# Fitting a nanobody to a DUF2642 protein

How does a binder cover greasy side chains while also satisfying polar backbone? That is the problem at this site on a DUF2642 domain-containing protein from Bacillota, where hydrophobic strand residues sit near a helix and backbone groups available for hydrogen bonding. The structures and binding effects described here are computational predictions, with no experimental measurements behind them.

Target sequence: MPWQEKIRFLIGQPVGISLTNGQGTSGVLCGTSDRKVLVIEYMYQDQFAMKQYDFYMIQDINGFPPCHNQQPLY

Starting nanobody: QVQLQESGGGLEQPGGSLRLSCATSGVTFDIFVMGWYRQAPGKQRELVATFVKEDRILYADFVEGRFTISRDNAKNTVYLQMNGLRPEDTAVYYCHAQELDSDTLEVTEYWGQGTQVTVSS

The two are predicted to dock like this:
Amino acid sequence: MPWQEKIRFLIGQPVGISLTNGQGTSGVLCGTSDRKVLVIEYMYQDQFAMKQYDFYMIQDINGFPPCHNQQPLY
Amino acid sequence: QVQLQESGGGLEQPGGSLRLSCATSGVTFDIFVMGWYRQAPGKQRELVATFVKEDRILYADFVEGRFTISRDNAKNTVYLQMNGLRPEDTAVYYCHAQELDSDTLEVTEYWGQGTQVTVSS
Repeated sequence: MPWQEKIRFLIGQPVGISLTNGQGTSGVLCGTSDRKVLVIEYMYQDQFAMKQYDFYMIQDINGFPPCHNQQPLY
Repeated sequence: QVQLQESGGGLEQPGGSLRLSCATSGVTFDIFVMGWYRQAPGKQRELVATFVKEDRILYADFVEGRFTISRDNAKNTVYLQMNGLRPEDTAVYYCHAQELDSDTLEVTEYWGQGTQVTVSS
């Protein structure tokens, strides 16, 4: 799975996850367990929750680009 | 195997303070996620505060700036400073940790036995 190579570079960071069913989610990437990806997701009006997604459910994992930065922040 | 040992719970008045501690031992790899959950009677266990990796801290919205998570890496201990306590904070507080194998990126999850926090109404 091409996105699996990205996990090492994205672990501990906020990521977007696109699912094979066309849906998406986002959260902080925590690692893997038993062929599932672990993510701390913000549950709207609830709190953060640890969620798991089977590898086969995942189409891609990406970091977020800077929101409005086309110039250095310094 | 990772062992988690909580302390610092007790009975407090509204507006009071408590400091919870969670010491870890038996770590083989890195503790990547480390923090606190709570569970009140009849409710689901919910995240209070956690470290992810070295610097990322997540707080539940209900914390509202009243609690502060911190750590002492030399002692492998994580703290939860709880100020402005309210009766709604009454719960068993659980230390939670995830050990990450940096080679495989596999995670093993560990829980403490819990420490009771009671805030009088």

Numbering runs sequentially along each chain, without an antibody scheme. Each step mutates the running best, initially the starting nanobody, and is compared with it. Mutated residues always belong to the binder, and the partners they touch belong to the target.

## Step 1: F32L, E106L, V107I

In CDR1, F32 rests against target I11, G12 and C30. In CDR3, E106 hydrogen-bonds to T32 and the D34 backbone, while V107 contacts G31 and L38 and pairs backbones with T32. The combination is predicted to be damaging. No reliable binding pose emerges, so the cause is unclear.

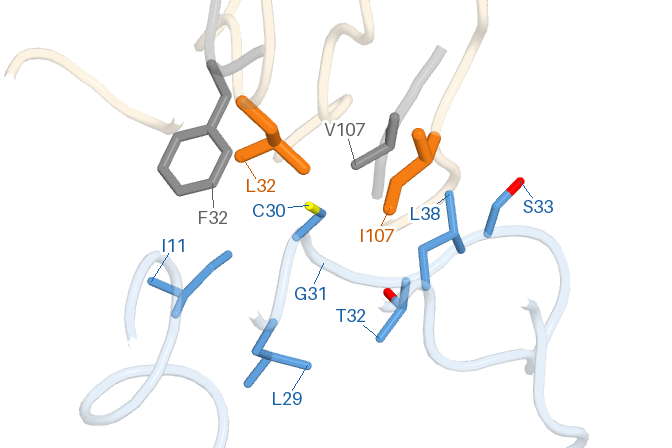
V107I and F32L, overlaid on the earlier pose near I11, C30, T32 and L38, with old side chains gray, new ones orange and target residues blue. Dashes in these pictures mark polar contacts in a single prediction; the discussion ignores those that don't recur across predictions.

## Step 2: R56M, E106Q

R56, in CDR2, hydrogen-bonds to the target's G12 backbone and lies against P14 and V28; E106 bonds to T32 and D34. The prediction for this pair is damaging. The pose is uncertain, and with two charges removed together, neither can be singled out.

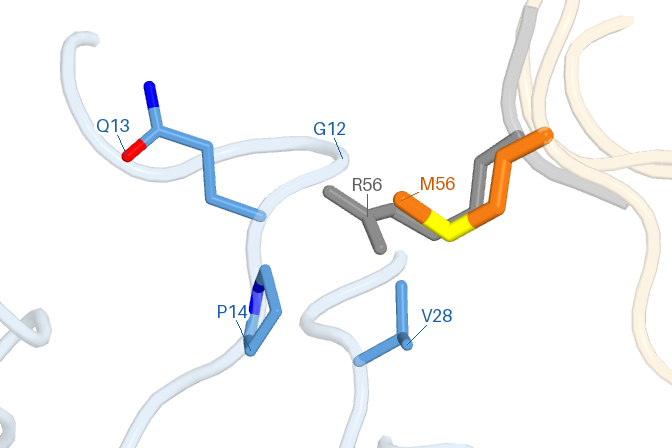
R56M beside target G12, P14 and V28.

## Step 3: L58I, E106L

CDR2's L58 covers target I40 and F48, and E106 has its two polar partners, T32 and D34. These mutations are predicted to be damaging, with no dependable pose. Isoleucine keeps leucine's size but branches nearer the backbone, a change we cannot separate from the loss of glutamate.

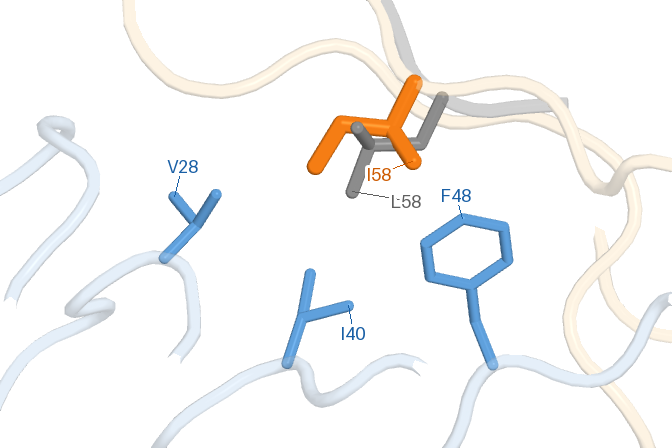
L58I with target V28, I40 and F48.

## Step 4: D103E, T104Y, L105D

In CDR3, D103 makes a backbone hydrogen bond with target R8, and T104 grazes T32. L105 nestles against I7 and R8 and bonds to T32 through its backbone. Rewriting this stretch is predicted to be damaging and leaves the pose unresolved. One plausible cost is putting a carboxylate against nonpolar I7.

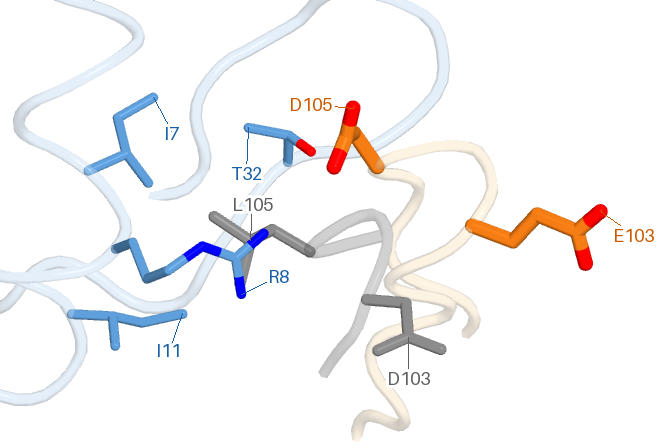
L105D and D103E, overlaid on the earlier pose near target I7, R8 and T32.

## Step 5: F32L, E109D

F32 spans target I11, G12 and C30, whereas E109 in CDR3 has no lasting contact. The computed effect is damaging, and the binder has no convincing placement. Suspicion falls on the contacting residue, though shortening E109 could affect the loop indirectly.

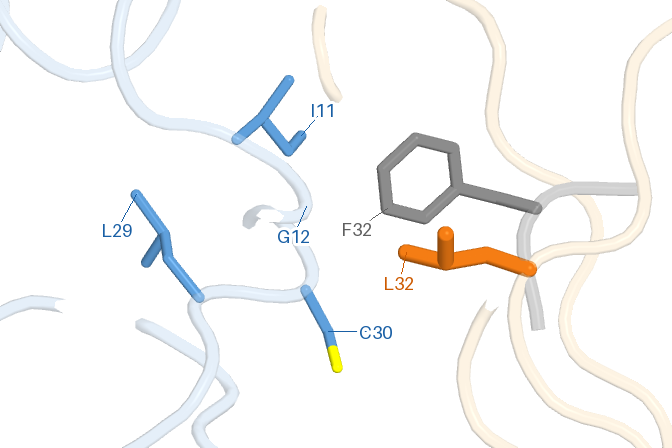
F32L near target I11, G12 and C30.

## Step 6: F32L, L58I, T104S

F32 meets target I11, G12 and C30, L58 meets I40 and F48, and T104 brushes T32. This trio is predicted to be damaging, again without a trustworthy pose. F32L recurs in these setbacks, but never alone.

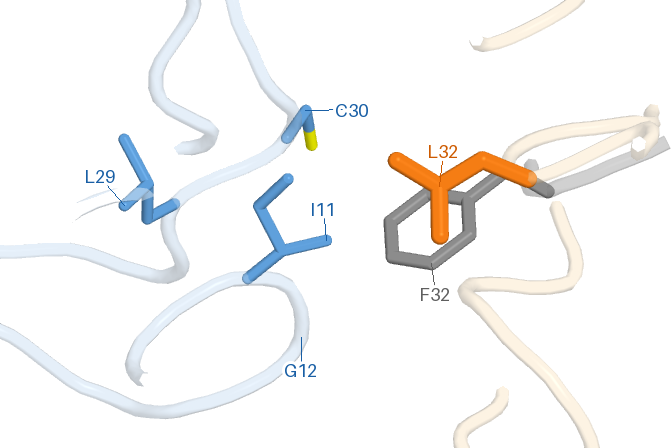
F32L alongside target I11, G12, L29 and C30.

## Step 7: L58F, V107I

L58 sits on target I40 and F48; V107 sits on G31 and L38 while pairing with T32. Enlarging both is predicted to be damaging. No clear pose results, so crowding is only a possible explanation.

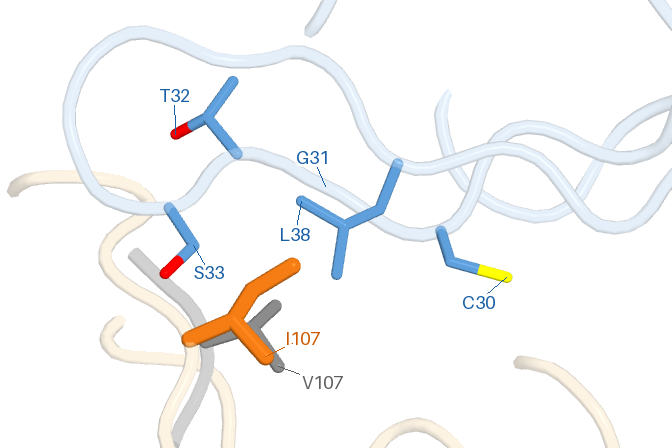
V107I, overlaid on the earlier pose near target G31, T32 and L38.

## Step 8: Q98L, L105V

CDR3's Q98 only skims target C30, L38 and M50, while L105 contacts I7, R8 and the T32 backbone. The pair is predicted to be advantageous and becomes the running best.

L98 now presses against C30, and V105 keeps all of leucine's contacts. Elsewhere, binder K53 gains packing with G12 and binder E106 with T32, while the binder's F32, V33 and V107 lose packing with G12, C30 and G31, respectively. Leucine probably suits the greasy patch better than an amide, and valine may favor the extended backbone that pairs with T32.

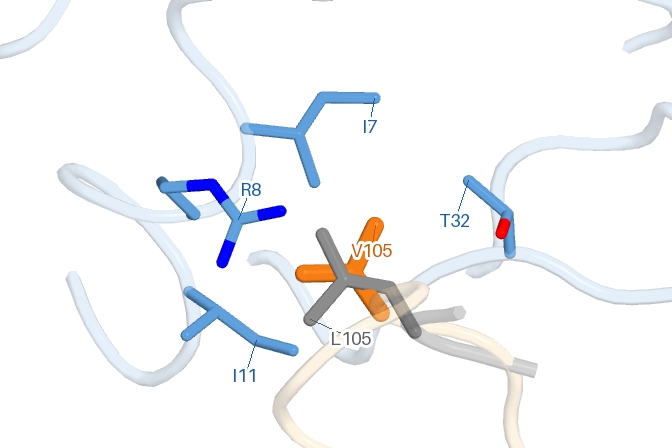
L105V with target I7, R8 and T32.

## Step 9: F32Y, E54D, E109D

F32 now touches target I11 and C30; neither E54 in CDR2 nor E109 has a steady partner. The result is predicted to be severely damaging, with no credible pose. Tyrosine's hydroxyl may be awkward to accommodate here, although the shortened acids could contribute.

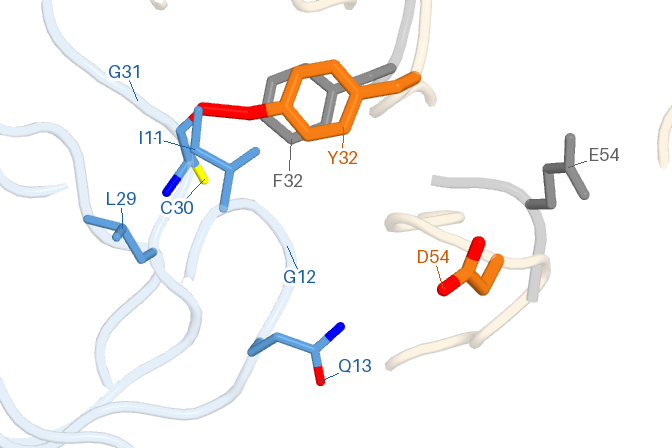
F32Y and E54D, shown with target I11, G12 and C30.

## Step 10: Y59N, L98K

CDR2's Y59 lightly touches target F48, and L98 lies against C30. Together, the mutations are predicted to be strongly damaging. The pose is unresolved, but lysine may pay heavily for shedding water beside a nonpolar patch.

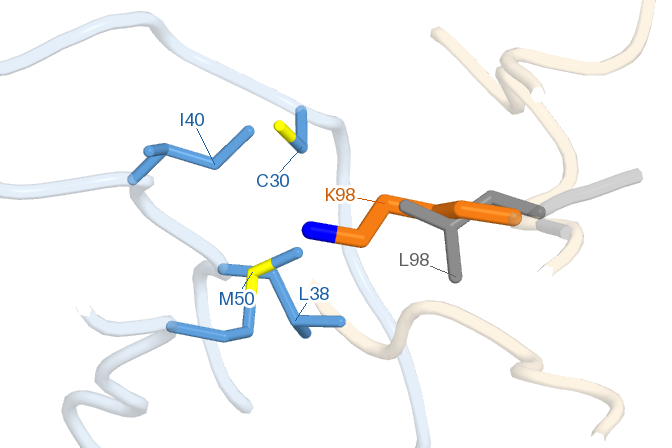
L98K, overlaid on the earlier pose near target C30, L38, I40 and M50.

## Step 11: Y59M, S102W

Y59 grazes target F48, and CDR3's S102 makes a backbone hydrogen bond with R8. This change is predicted to be advantageous, and both mutations join the running best.

W102 keeps the R8 bond and adds packing against I11, while M59 remains marginal at F48. The indole covering a hydrophobic side chain is the likelier source of the gain, though it is not tested alone.

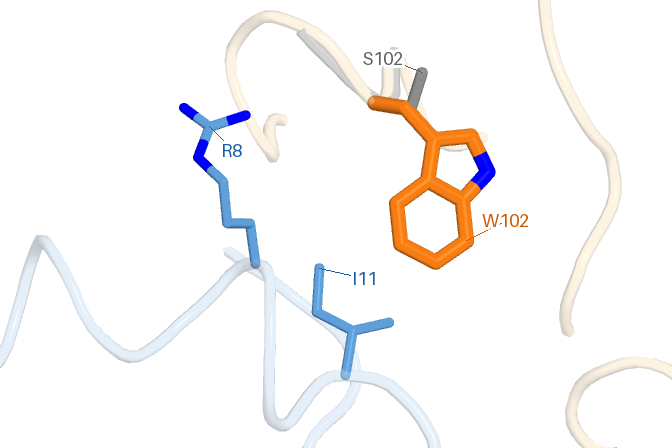
S102W beside target R8 and I11.

## Step 12: F32I, R56F, E106L

F32 contacts target I11 and C30. R56 bonds to the G12 backbone and rests on P14 and V28, and E106 hydrogen-bonds to T32. Replacing all three is predicted to be advantageous, giving a new running best.

I32 keeps only C30, F56 just brushes G12 and V28, and L106 scarcely reaches T32. These thinner contacts do not explain the gain. They do suggest that the lost hydrogen bonds are dispensable in this background. E106L also appears in steps 1 and 3, so those results cannot be read as a verdict on it alone.

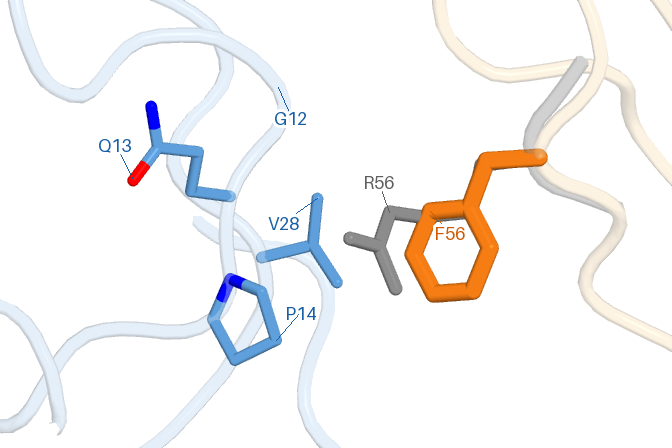
R56F with target G12, P14 and V28.

## Step 13: I32Y, D103W

I32 leans on target C30, and D103 has its backbone bond with R8. Introducing the two aromatics is predicted to be highly damaging, and no reliable pose remains. The result echoes step 9's tyrosine at position 32, but tryptophan could also disturb CDR3.

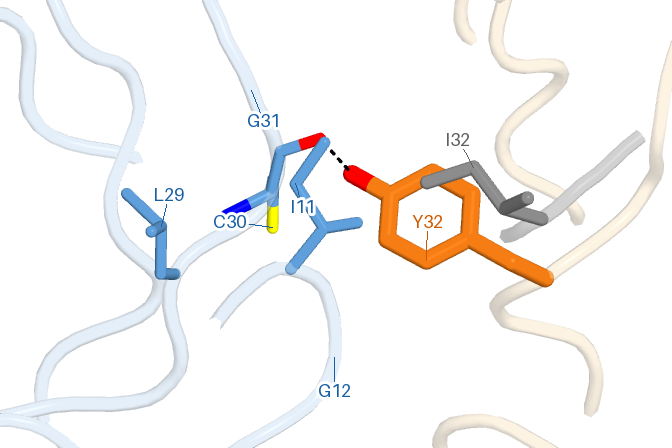
I32Y near target I11, G12 and C30.

## Step 14: F56S, D103F

F56 has glancing contact with target G12 and V28; D103 bonds to R8. The prediction is severely damaging, with an uncertain pose. Although D103 binds through its backbone, its side chain may help shape the loop or complement arginine's positive charge.

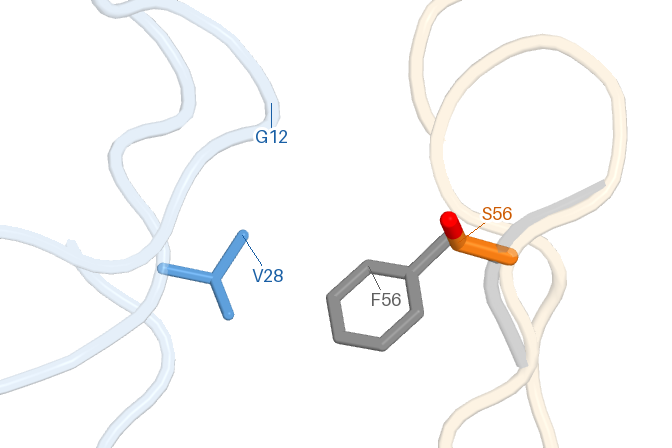
F56S, overlaid on the earlier pose near target G12 and V28.

## Step 15: V33L, L58I, V105L

CDR1's V33 hardly reaches target C30. L58 covers I40 and F48, and V105 contacts I7 and R8 while bonding to T32. This set is predicted to be damaging.

Yet L33 packs against C30 and I40, I58 adds V28, and L105 retains valine's contacts. The extra packing does not account for the loss. The outcome is consistent with a preference for valine at 105, but L58I also accompanies the setbacks in steps 3 and 6.

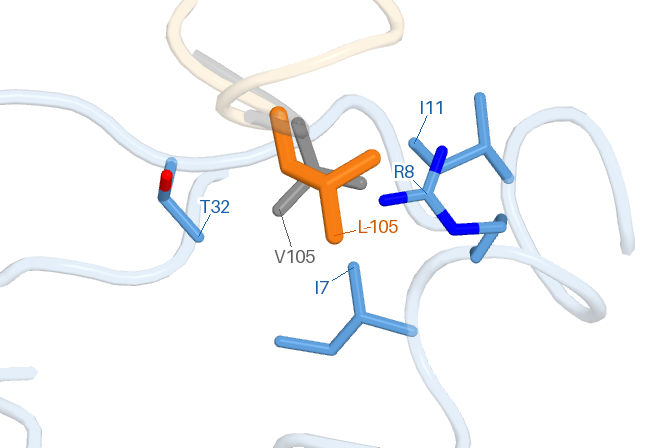
V105L beside target I7, R8 and T32.

## Step 16: I32V, V52N, D103Q

I32 touches target C30, CDR2's V52 lies against G12 and V28, and D103 bonds to R8. These mutations are predicted to be very damaging, leaving no dependable pose. Asparagine may suit the nonpolar V28 poorly, and D103 is again among the residues replaced.

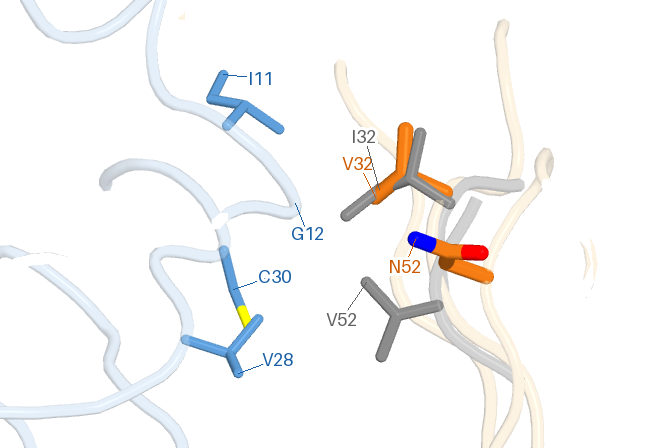
V52N and I32V, overlaid on the earlier pose near target G12, V28 and C30.

## The resulting design

The best design overall comes from step 12 and carries F32I, R56F, Y59M, Q98L, S102W, L105V and E106L. It is predicted to be strongly advantageous relative to the start, although confidence in its modelled interface is only moderate.

Final nanobody: QVQLQESGGGLEQPGGSLRLSCATSGVTFDIIVMGWYRQAPGKQRELVATFVKEDFILMADFVEGRFTISRDNAKNTVYLQMNGLRPEDTAVYYCHALELDWDTVLVTEYWGQGTQVTVSS

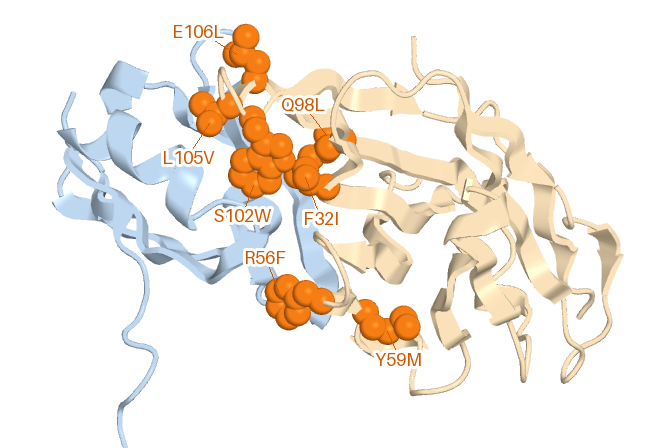
The whole final complex, with the target pale blue, the binder pale orange and side chains that differ from the start as orange spheres.

## What this target wants

The predictions favor nonpolar coverage anchored by backbone hydrogen bonds. In CDR3, V105 and V107 pair with target T32 while covering I7 and L38, respectively. W102 and D103 bond through their backbones to R8, and W102 joins L100 on I11.

Across the target's strands, aliphatic side chains are favored: binder I32 and L98 on C30, with L98 also reaching M50; V52 on G12 and V28; and L58 on I40 and F48. Binder K53 adds contact with G12. The framework contributes L47 against F48 and D61, which hydrogen-bonds to Y42 and the D46 backbone despite the nearby like charge.

The predictions argue against charge at binder positions 98 and 105, a polar residue at 52, tyrosine or leucine at 32, and replacing D103, L58 or V107. Since every mutation is tested in company, these are leads for single-mutation tests. Favor side chains that match the local chemistry, and do not assume that more contact means better predicted binding.